# Tuning a minibinder against a bacterial PIN domain protein

A loop tryptophan is the landmark of this site on the target, a bacterial PIN domain-containing protein. An alanine and an aspartate follow it, and the surrounding helices supply both hydrophobic and charged side chains.

Target sequence: MRIYLDLCCFNRPYDDQNQNRIRLETEAKLILQRKIRDGECTLVWSSILDLECSKNPFPERQLAIMQWRTIAAEIIWADEQVIKMASNFMELGIGNYDALHLASAIHGQANLFVSTDDRLLKRMRSVNNVLGMLPGEALAFVEKWYEN

Starting minibinder, 91 residues: MRRAEALEEFARTGDPRALARFLYSAPGLPPSRYYEIVAFIVERLGSSPEVEEFARTSVSKLSILSATGDEEEYRAAVDEFERDLSDRARQ

The two are predicted to dock like this:
Amino acid sequence: MRIYLDLCCFNRPYDDQNQNRIRLETEAKLILQRKIRDGECTLVWSSILDLECSKNPFPERQLAIMQWRTIAAEIIWADEQVIKMASNFMELGIGNYDALHLASAIHGQANLFVSTDDRLLKRMRSVNNVLGMLPGEALAFVEKWYEN
Amino acid sequence: MRRAEALEEFARTGDPRALARFLYSAPGLPPSRYYEIVAFIVERLGSSPEVEEFARTSVSKLSILSATGDEEEYRAAVDEFERDLSDRARQ
Repeated sequence: MRIYLDLCCFNRPYDDQNQNRIRLETEAKLILQRKIRDGECTLVWSSILDLECSKNPFPERQLAIMQWRTIAAEIIWADEQVIKMASNFMELGIGNYDALHLASAIHGQANLFVSTDDRLLKRMRSVNNVLGMLPGEALAFVEKWYEN
Repeated sequence: MRRAEALEEFARTGDPRALARFLYSAPGLPPSRYYEIVAFIVERLGSSPEVEEFARTSVSKLSILSATGDEEEYRAAVDEFERDLSDRARQ
């Protein structure tokens, strides 16, 4: 199972954990990351994550997130195919960085695109090349996959 | 032509300022043009995983910023790239 985690997913542990949804999404994401570390799932990384992580104003958070780059099986560069695909998604009304993340995930042949952004997940439902899911949904999908 | 000549000037001289002039004069190049620069960086600084990683990461950042259309951020990234390249060339 090849998994792409977008930036909001990586940042979830640093959000207000007193909110039930945020806490549950944090827990689900951390379990997925443990499965990646253990080799049960494959992480796809991208240069979009490199750029957006570099803008994080909290150096300790930036370094913690960037450690996952070293574990990723593949780093997707913003080449002509990624940029063209992202431009097509932008024409559908997906924001610039969201479109670049999604295009990178598809180019890297990710099975799952995991995000905490409800609007993005709704807008990408017509995209057939990847499954967009919330962290809890993605965890349930991965666990059900390995049961069968 | 002039863009090709600037890139060839960098290849001949190894001067990061020539590369910066090229990048300033031509924001919005197709990604393939940015990735041609990787080969020139590797030729100048040597072929190693570290140099290739630096080159690809730097070029991909410029490609992204060109695609998002933030001119101020693009120019700042070109300046940073020139400085990083200069520092590595002194080693």

All structures and binding outcomes here are computed predictions, and none has been checked by experiment.

At the start, the binder's helix 3 lies against the target stretch from Trp77 to Ile83. Helix 4 meets the same stretch and also reaches target Ser47, Ile48, Leu51, Arg69 and Tyr97, while helix 5 adds a salt bridge to target Lys55. Every mutation is in the binder, and each mutant is built on the running best and compared with it.

## Ile64Tyr

Should Ile64Tyr be adopted, the target is predicted to be held far more weakly. Ile64, on helix 4, nestles among target Ser47, Ile48, Leu51 and Ala78. With tyrosine there, the binder cannot be placed reliably, so there are no new contacts to inspect. A long, rigid ring with a polar tip is probably too much for this space.

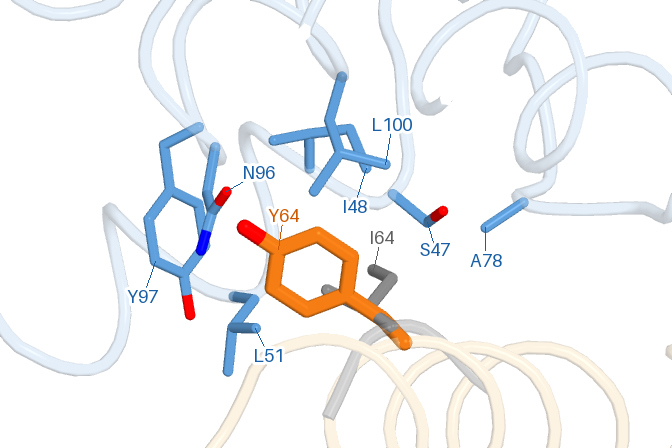
Ile64Tyr laid onto the earlier pose, with the old side chain gray, the new one orange, and target residues including Ser47, Ile48, Leu51 and Ala78 blue. Each close-up shows one of several predicted models, with close polar atoms joined by dashes; some don't hold up in repeat predictions, and the text doesn't count them.

## Pro31Asn and Ile64Val

In the model, Pro31Asn with Ile64Val renders the binder much less sticky toward the target. Pro31, on helix 3, had rested against target Asp79, Glu80 and Ile83, and the mutant has no dependable bound arrangement. Valine may underfill the space Ile64 occupied, or polar asparagine may sit poorly beside target Ile83. The two effects cannot be separated.

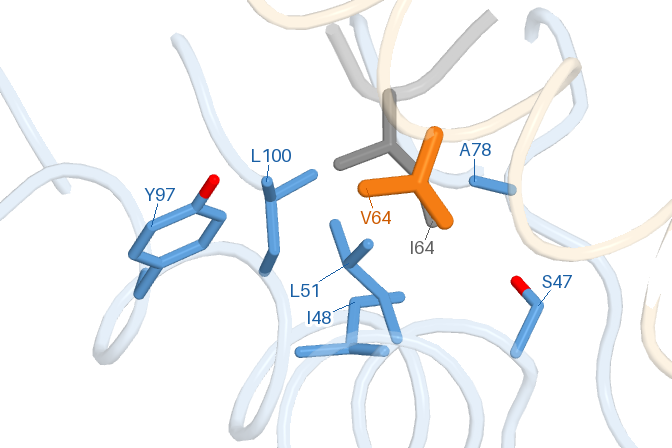
Ile64Val with target Ser47, Ile48, Leu51 and Ala78.

## Tyr35Lys and Ser60Trp

The Tyr35Lys, Ser60Trp mutant is predicted to be a far worse binder than the running best. Tyr35 on helix 3 and Ser60 on helix 4 both start out hydrogen bonded to the backbone of target Ala78. The mutant loses both hydroxyls and yields no trustworthy complex. Tryptophan may also crowd the loop that the small serine approached so closely.

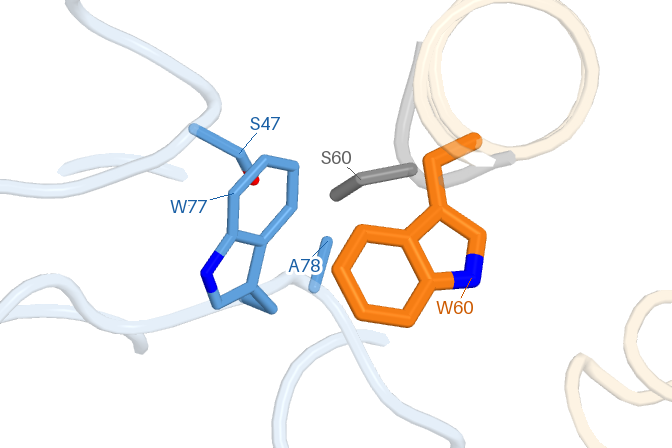
Ser60Trp beside target Ser47, Trp77 and Ala78.

## Pro31Ala and Ser58Asn

With Pro31Ala and Ser58Asn adopted, the target is expected to be held more tightly, and both are carried forward. Ala31 still touches target Asp79 and Glu80 but gives up Ile83. Position 58, on helix 4, has no lasting contact before or after. The contacts don't explain the gain, though removing the proline ring might let helix 3 settle differently.

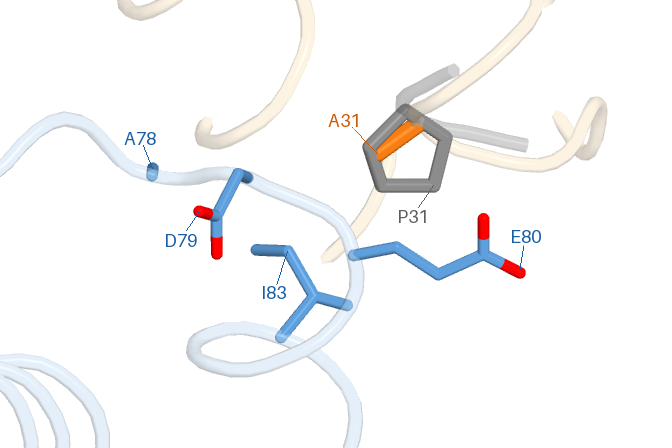
Pro31Ala with target Asp79, Glu80 and Ile83.

## Tyr35Ile and Lys61Asn

Tyr35Ile plus Lys61Asn makes the modelled binder less sticky. Ile35 loses the tyrosine's hydrogen bond to the target Ala78 backbone and its packing against Ala78 and Asp79. On helix 4, Asn61 touches target Leu51 as lysine did. That makes position 35 the likelier culprit, since isoleucine has neither the reach nor a polar group for this loop.

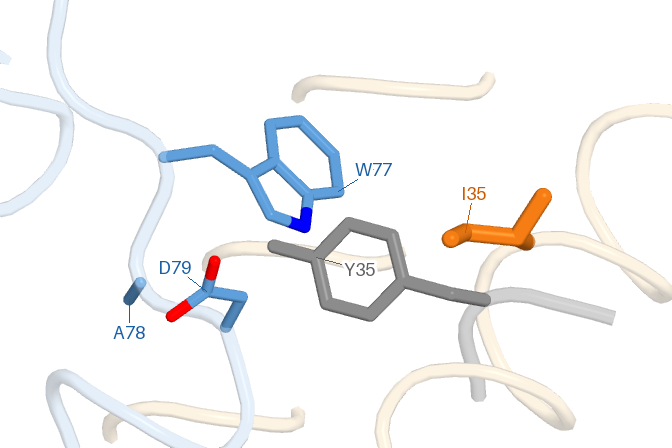
Tyr35Ile alongside target Trp77, Ala78 and Asp79.

## Ser32Asn and Thr68Trp

Against this target, Ser32Asn with Thr68Trp is computed to be a much worse binder than the running best. On helix 3, Asn32 only grazes target Glu80, to which serine had hydrogen bonded. On helix 4, Trp68 trades target Tyr97 for Ala86, Ser87, Met90, Asn96 and Leu100, while binder Ile64 loses target Ser47. The big ring may find its new partners by pushing the helix out of place.

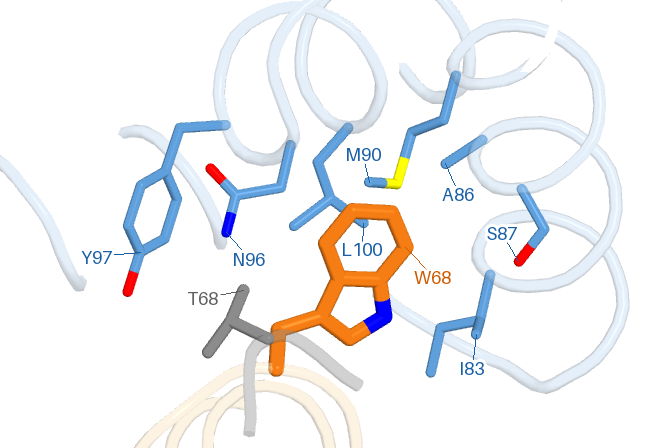
Thr68Trp among target Ala86, Ser87, Met90, Asn96, Tyr97 and Leu100.

## Thr68His

Should Thr68His be adopted, the predicted hold on the target becomes far weaker. Like tryptophan, histidine leaves target Tyr97 for Met90, Asn96 and Leu100. A new hydrogen bond from binder Thr57 to target Arg69 does not compensate. This single mutation pins the cost on position 68, and suggests that a ring there fits poorly or that the Tyr97 contact matters.

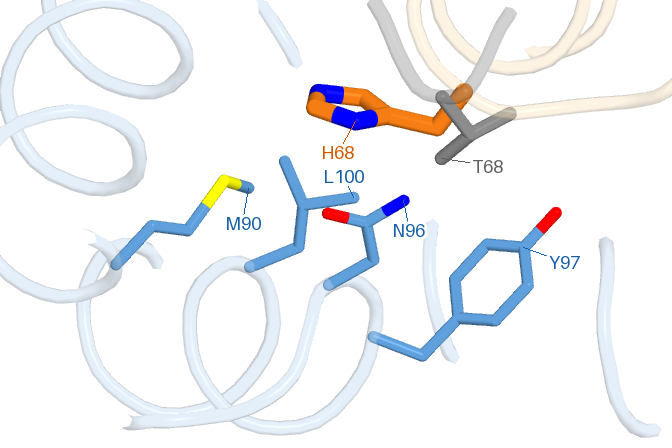
Thr68His with target Met90, Asn96, Tyr97 and Leu100.

## Tyr35Phe and Ser60Trp

In the prediction, Tyr35Phe and Ser60Trp leave the binder far less sticky. Phenylalanine keeps the ring at 35, but both hydroxyls that bonded to the target Ala78 backbone are again gone, and no convincing complex emerges. Suspicion falls on Ser60Trp, which this mutant shares with the earlier pair, although it has not been tested alone.

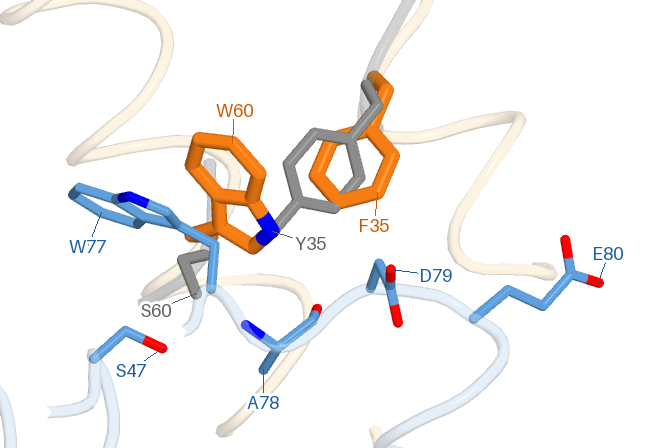
Ser60Trp and Tyr35Phe around target Ser47, Trp77, Ala78 and Asp79.

## Lys61Gln and Ile64Leu

The Lys61Gln, Ile64Leu mutant is predicted to be about as good a binder as the running best, which stays unchanged. Gln61 keeps target Leu51 and adds a hydrogen bond to the Ser47 backbone. Leu64 keeps isoleucine's partners and also reaches target Leu100, while helix 3 rearranges its contacts. The additions bring no net gain, but an aliphatic side chain of the same size seems acceptable at 64.

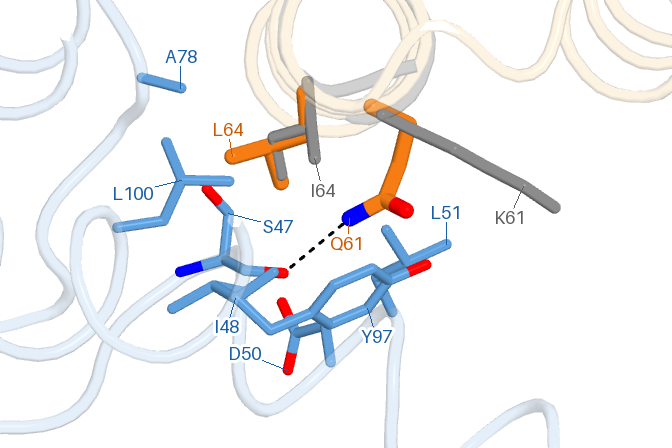
Ile64Leu and Lys61Gln with target Ser47, Ile48, Leu51 and Leu100.

## Pro30Lys and Ser60Glu

If Pro30Lys and Ser60Glu go in, the target is expected to be held much more weakly. Pro30, on helix 3, merely brushed target Glu80, whereas Ser60 hydrogen bonded to target Ser47 and the Ala78 backbone. The mutant's placement is too uncertain to interpret. A longer, charged side chain in serine's close quarters is a plausible cause.

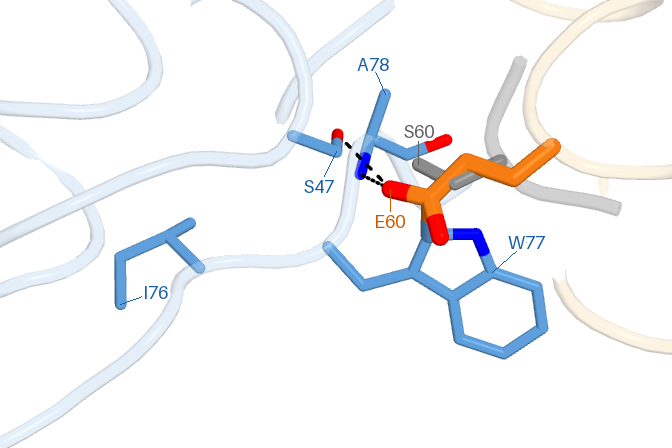
Ser60Glu next to target Ser47, Ile76, Trp77 and Ala78.

## Ala67Val

Ala67Val renders the modelled binder stickier, and it joins the running best. On helix 4, valine keeps alanine's contact with target Ile83 and extends to Met90, so its extra methyl groups probably fill spare hydrophobic space.

Other contacts shift too. Binder Ala31 swaps its packing against target Asp79 and Glu80 for Ile83 and a backbone-to-backbone hydrogen bond with Glu80. Binder Tyr34 gains target Trp77, and binder Ser60 loses its bond to target Ser47.

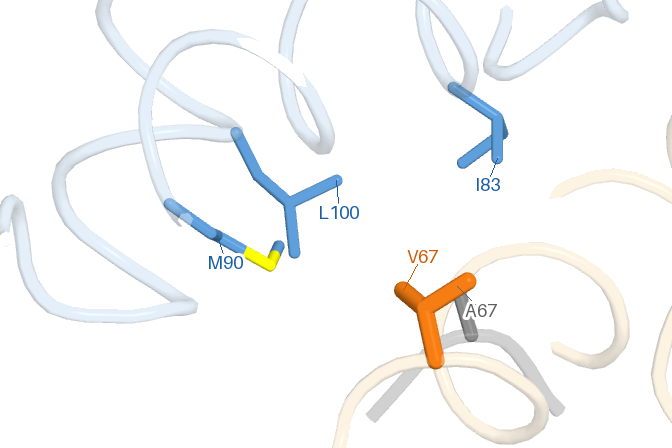
Ala67Val with target Ile83, Met90 and Leu100.

## Ala31Pro and Ile41Val

The Ala31Pro, Ile41Val mutant is computed to be a far worse binder than the running best. Restoring proline, which has no amide hydrogen to donate, removes the backbone bond to target Glu80. Binder Tyr34 loses target Trp77 and Asp79, and binder Tyr35 switches its hydrogen bond from target Asp79 back to Ala78. Position 41, on helix 3, makes no steady contact either way, so proline is the stronger suspect.

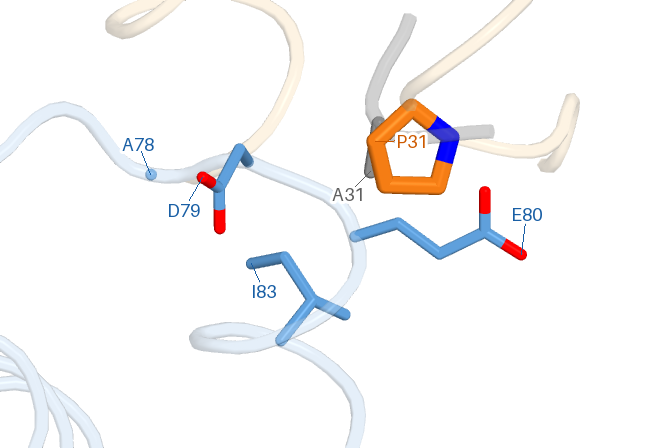
Ala31Pro beside target Asp79, Glu80 and Ile83.

## Tyr34His and Thr68Gln

Should Tyr34His and Thr68Gln be adopted, the target is predicted to be held about equally tightly, so neither is kept. His34, on helix 3, retains target Asp79 but loses Trp77. Gln68 loses target Asn96 but retains Tyr97, and binder Glu53 gains packing against target Arg69. Glutamine's flexibility may let it stay with Tyr97 where the rings could not.

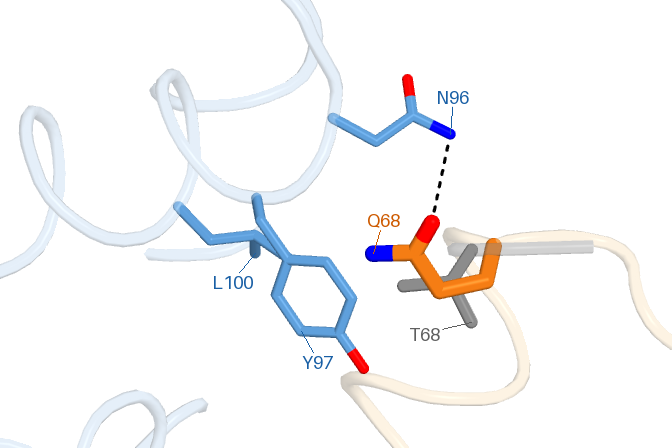
Thr68Gln with target Asn96, Tyr97 and Leu100.

## Tyr34Phe and Ile41Val

In the model, Tyr34Phe with Ile41Val makes the binder stickier, and both are carried forward. Phe34 keeps target Trp77 and Asp79 and adds Ala78, although binder Ser60 and Ser63 each lose some packing. Without its hydroxyl, the ring may lie more comfortably along the loop. Val41 still has no lasting target contact, but an indirect contribution cannot be excluded.

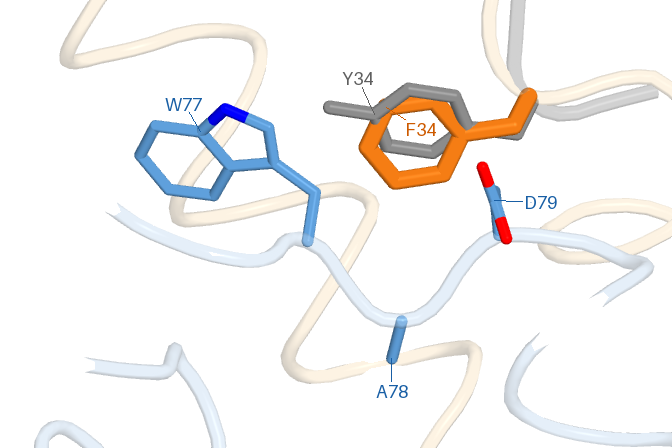
Tyr34Phe alongside target Trp77, Ala78 and Asp79.

## Ser63Ala

The Ser63Ala mutant is predicted to be a worse binder than the running best. Ser63, on helix 4, sits against target Ala78 and hydrogen bonds to its backbone. Alanine only skims target Ala78 and Ile83, and binder Val67 loses a contact it had with target Leu100. Since only a hydroxyl is removed, its hydrogen bond very likely helps seat the helix.

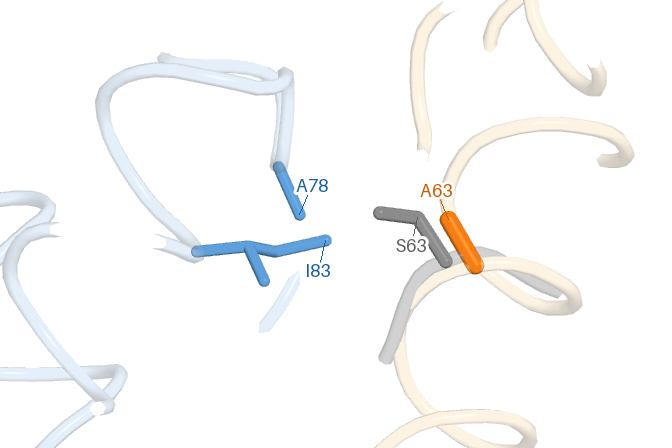
Ser63Ala with target Ala78 and Ile83.

## Ser60Phe and Val67Ile

With Ser60Phe and Val67Ile adopted, the expected hold on the target is far weaker. Ile67 keeps valine's partners, target Ile83, Met90 and Leu100. Phe60 lies against target Trp77, Ala78 and Asp79 but cannot make serine's hydrogen bond. Binder Phe34 also loses target Trp77, and binder Ala31 loses Ile83 and its Glu80 backbone bond. The new ring appears to displace helix 3 from its usual seat.

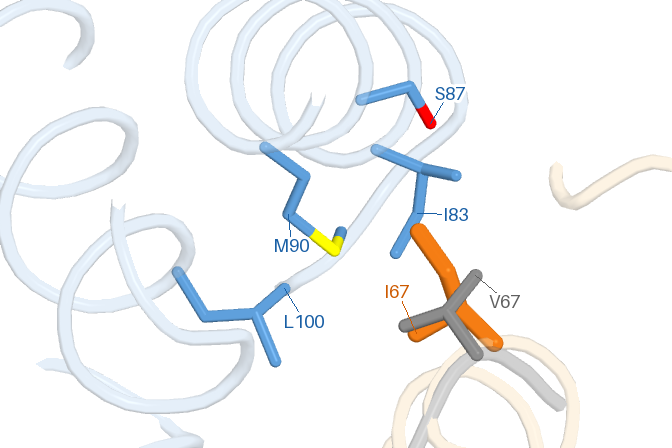
Val67Ile among target Ile83, Ser87, Met90 and Leu100.

## Thr68Val

Thr68Val leaves the modelled binder about as sticky as before, and threonine stays. Valine has nearly the same shape and still rests on target Asn96 and Tyr97, but drops the hydrogen bond to Tyr97. Meanwhile binder Ser60 regains its bond to target Ser47, and binder Val67 loses target Leu100. Fit seems to matter more than the hydroxyl at 68.

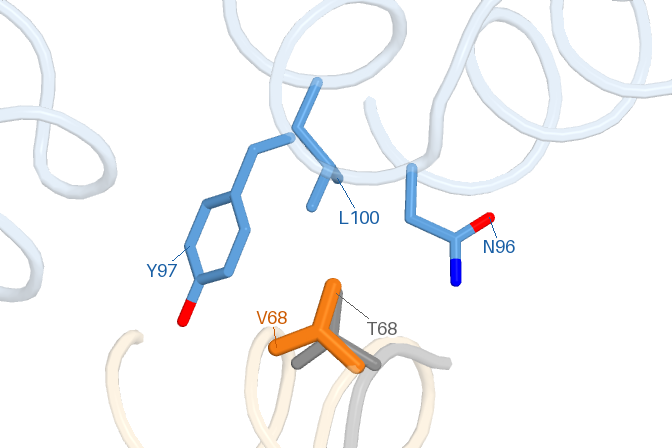
Thr68Val next to target Asn96, Tyr97 and Leu100.

## Ser32Arg and Tyr35His

The Ser32Arg, Tyr35His mutant is computed to bind about as well as the running best, and is not carried forward. Arg32, like serine at this stage, hardly meets target Glu80, so the opposite charges produce no salt bridge. His35 loses tyrosine's packing against target Asp79 but preserves the hydrogen bond to it, which may be the main job of this position.

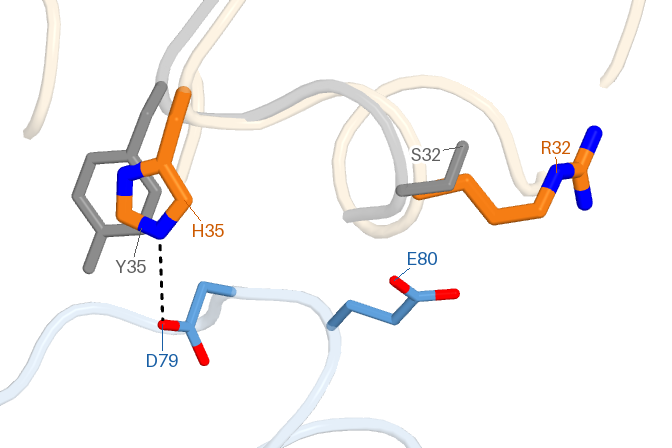
Tyr35His and Ser32Arg with target Asp79 and Glu80.

## Glu53Arg and Leu65Val

Should Glu53Arg and Leu65Val be adopted, the target is predicted to be held far more weakly. Both lie on helix 4. Arg53 replaces a salt bridge to target Arg69 with a close pair of positive charges, and the shorter Val65 scarcely reaches target Leu51. Binder Phe34 and Val67 also lose target Ala78 and Leu100, respectively. Repulsion and thinner packing could both contribute.

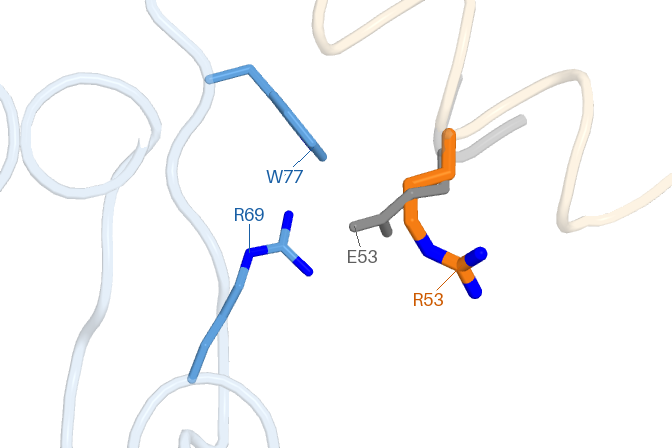
Glu53Arg beside target Arg69 and Trp77.

## What this target wants from a binder

The overall best design carries Pro31Ala, Tyr34Phe, Ile41Val, Ser58Asn and Ala67Val. It is predicted to bind far better than the start, with a confidently modelled interface.

Final sequence: MRRAEALEEFARTGDPRALARFLYSAPGLPASRFYEIVAFVVERLGSSPEVEEFARTNVSKLSILSVTGDEEEYRAAVDEFERDLSDRARQ

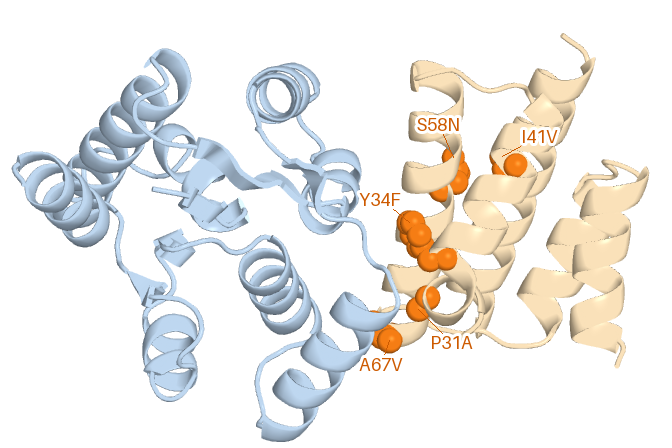
The final complex, with the target pale blue, the binder pale orange, and side chains that differ from the start as orange spheres.

Around the target's Trp77 loop, the predictions favor small residues that can bond to backbone. Binder Ser60 and Ser63 bond to target Ala78, and binder Ala31 bonds through its own backbone to target Glu80. Beside them, the preferred residues are phenylalanine at 34, lying along the loop, and tyrosine or histidine at 35, bonding to target Asp79.

On the target's helices, the predictions favor moderately sized aliphatic side chains: isoleucine or leucine at binder position 64 against Ile48 and Leu51, and valine at 67 against Ile83, Met90 and Leu100. Position 68 accepts threonine, valine or glutamine, all of which stay with target Tyr97. The best design also retains Leu65 against target Leu51, and salt bridges from Glu53 to target Arg69 and from Glu73 to target Lys55, the latter untested.

The predictions argue against tyrosine at 64, rings at 68 and removing the hydroxyl at 63. On the evidence of paired mutations, they also disfavor bulky or charged residues at 60, proline at 31, isoleucine at 35 and a positive charge at 53. A larger side chain that touches more of the target is a poor trade when it disturbs the contacts already in place.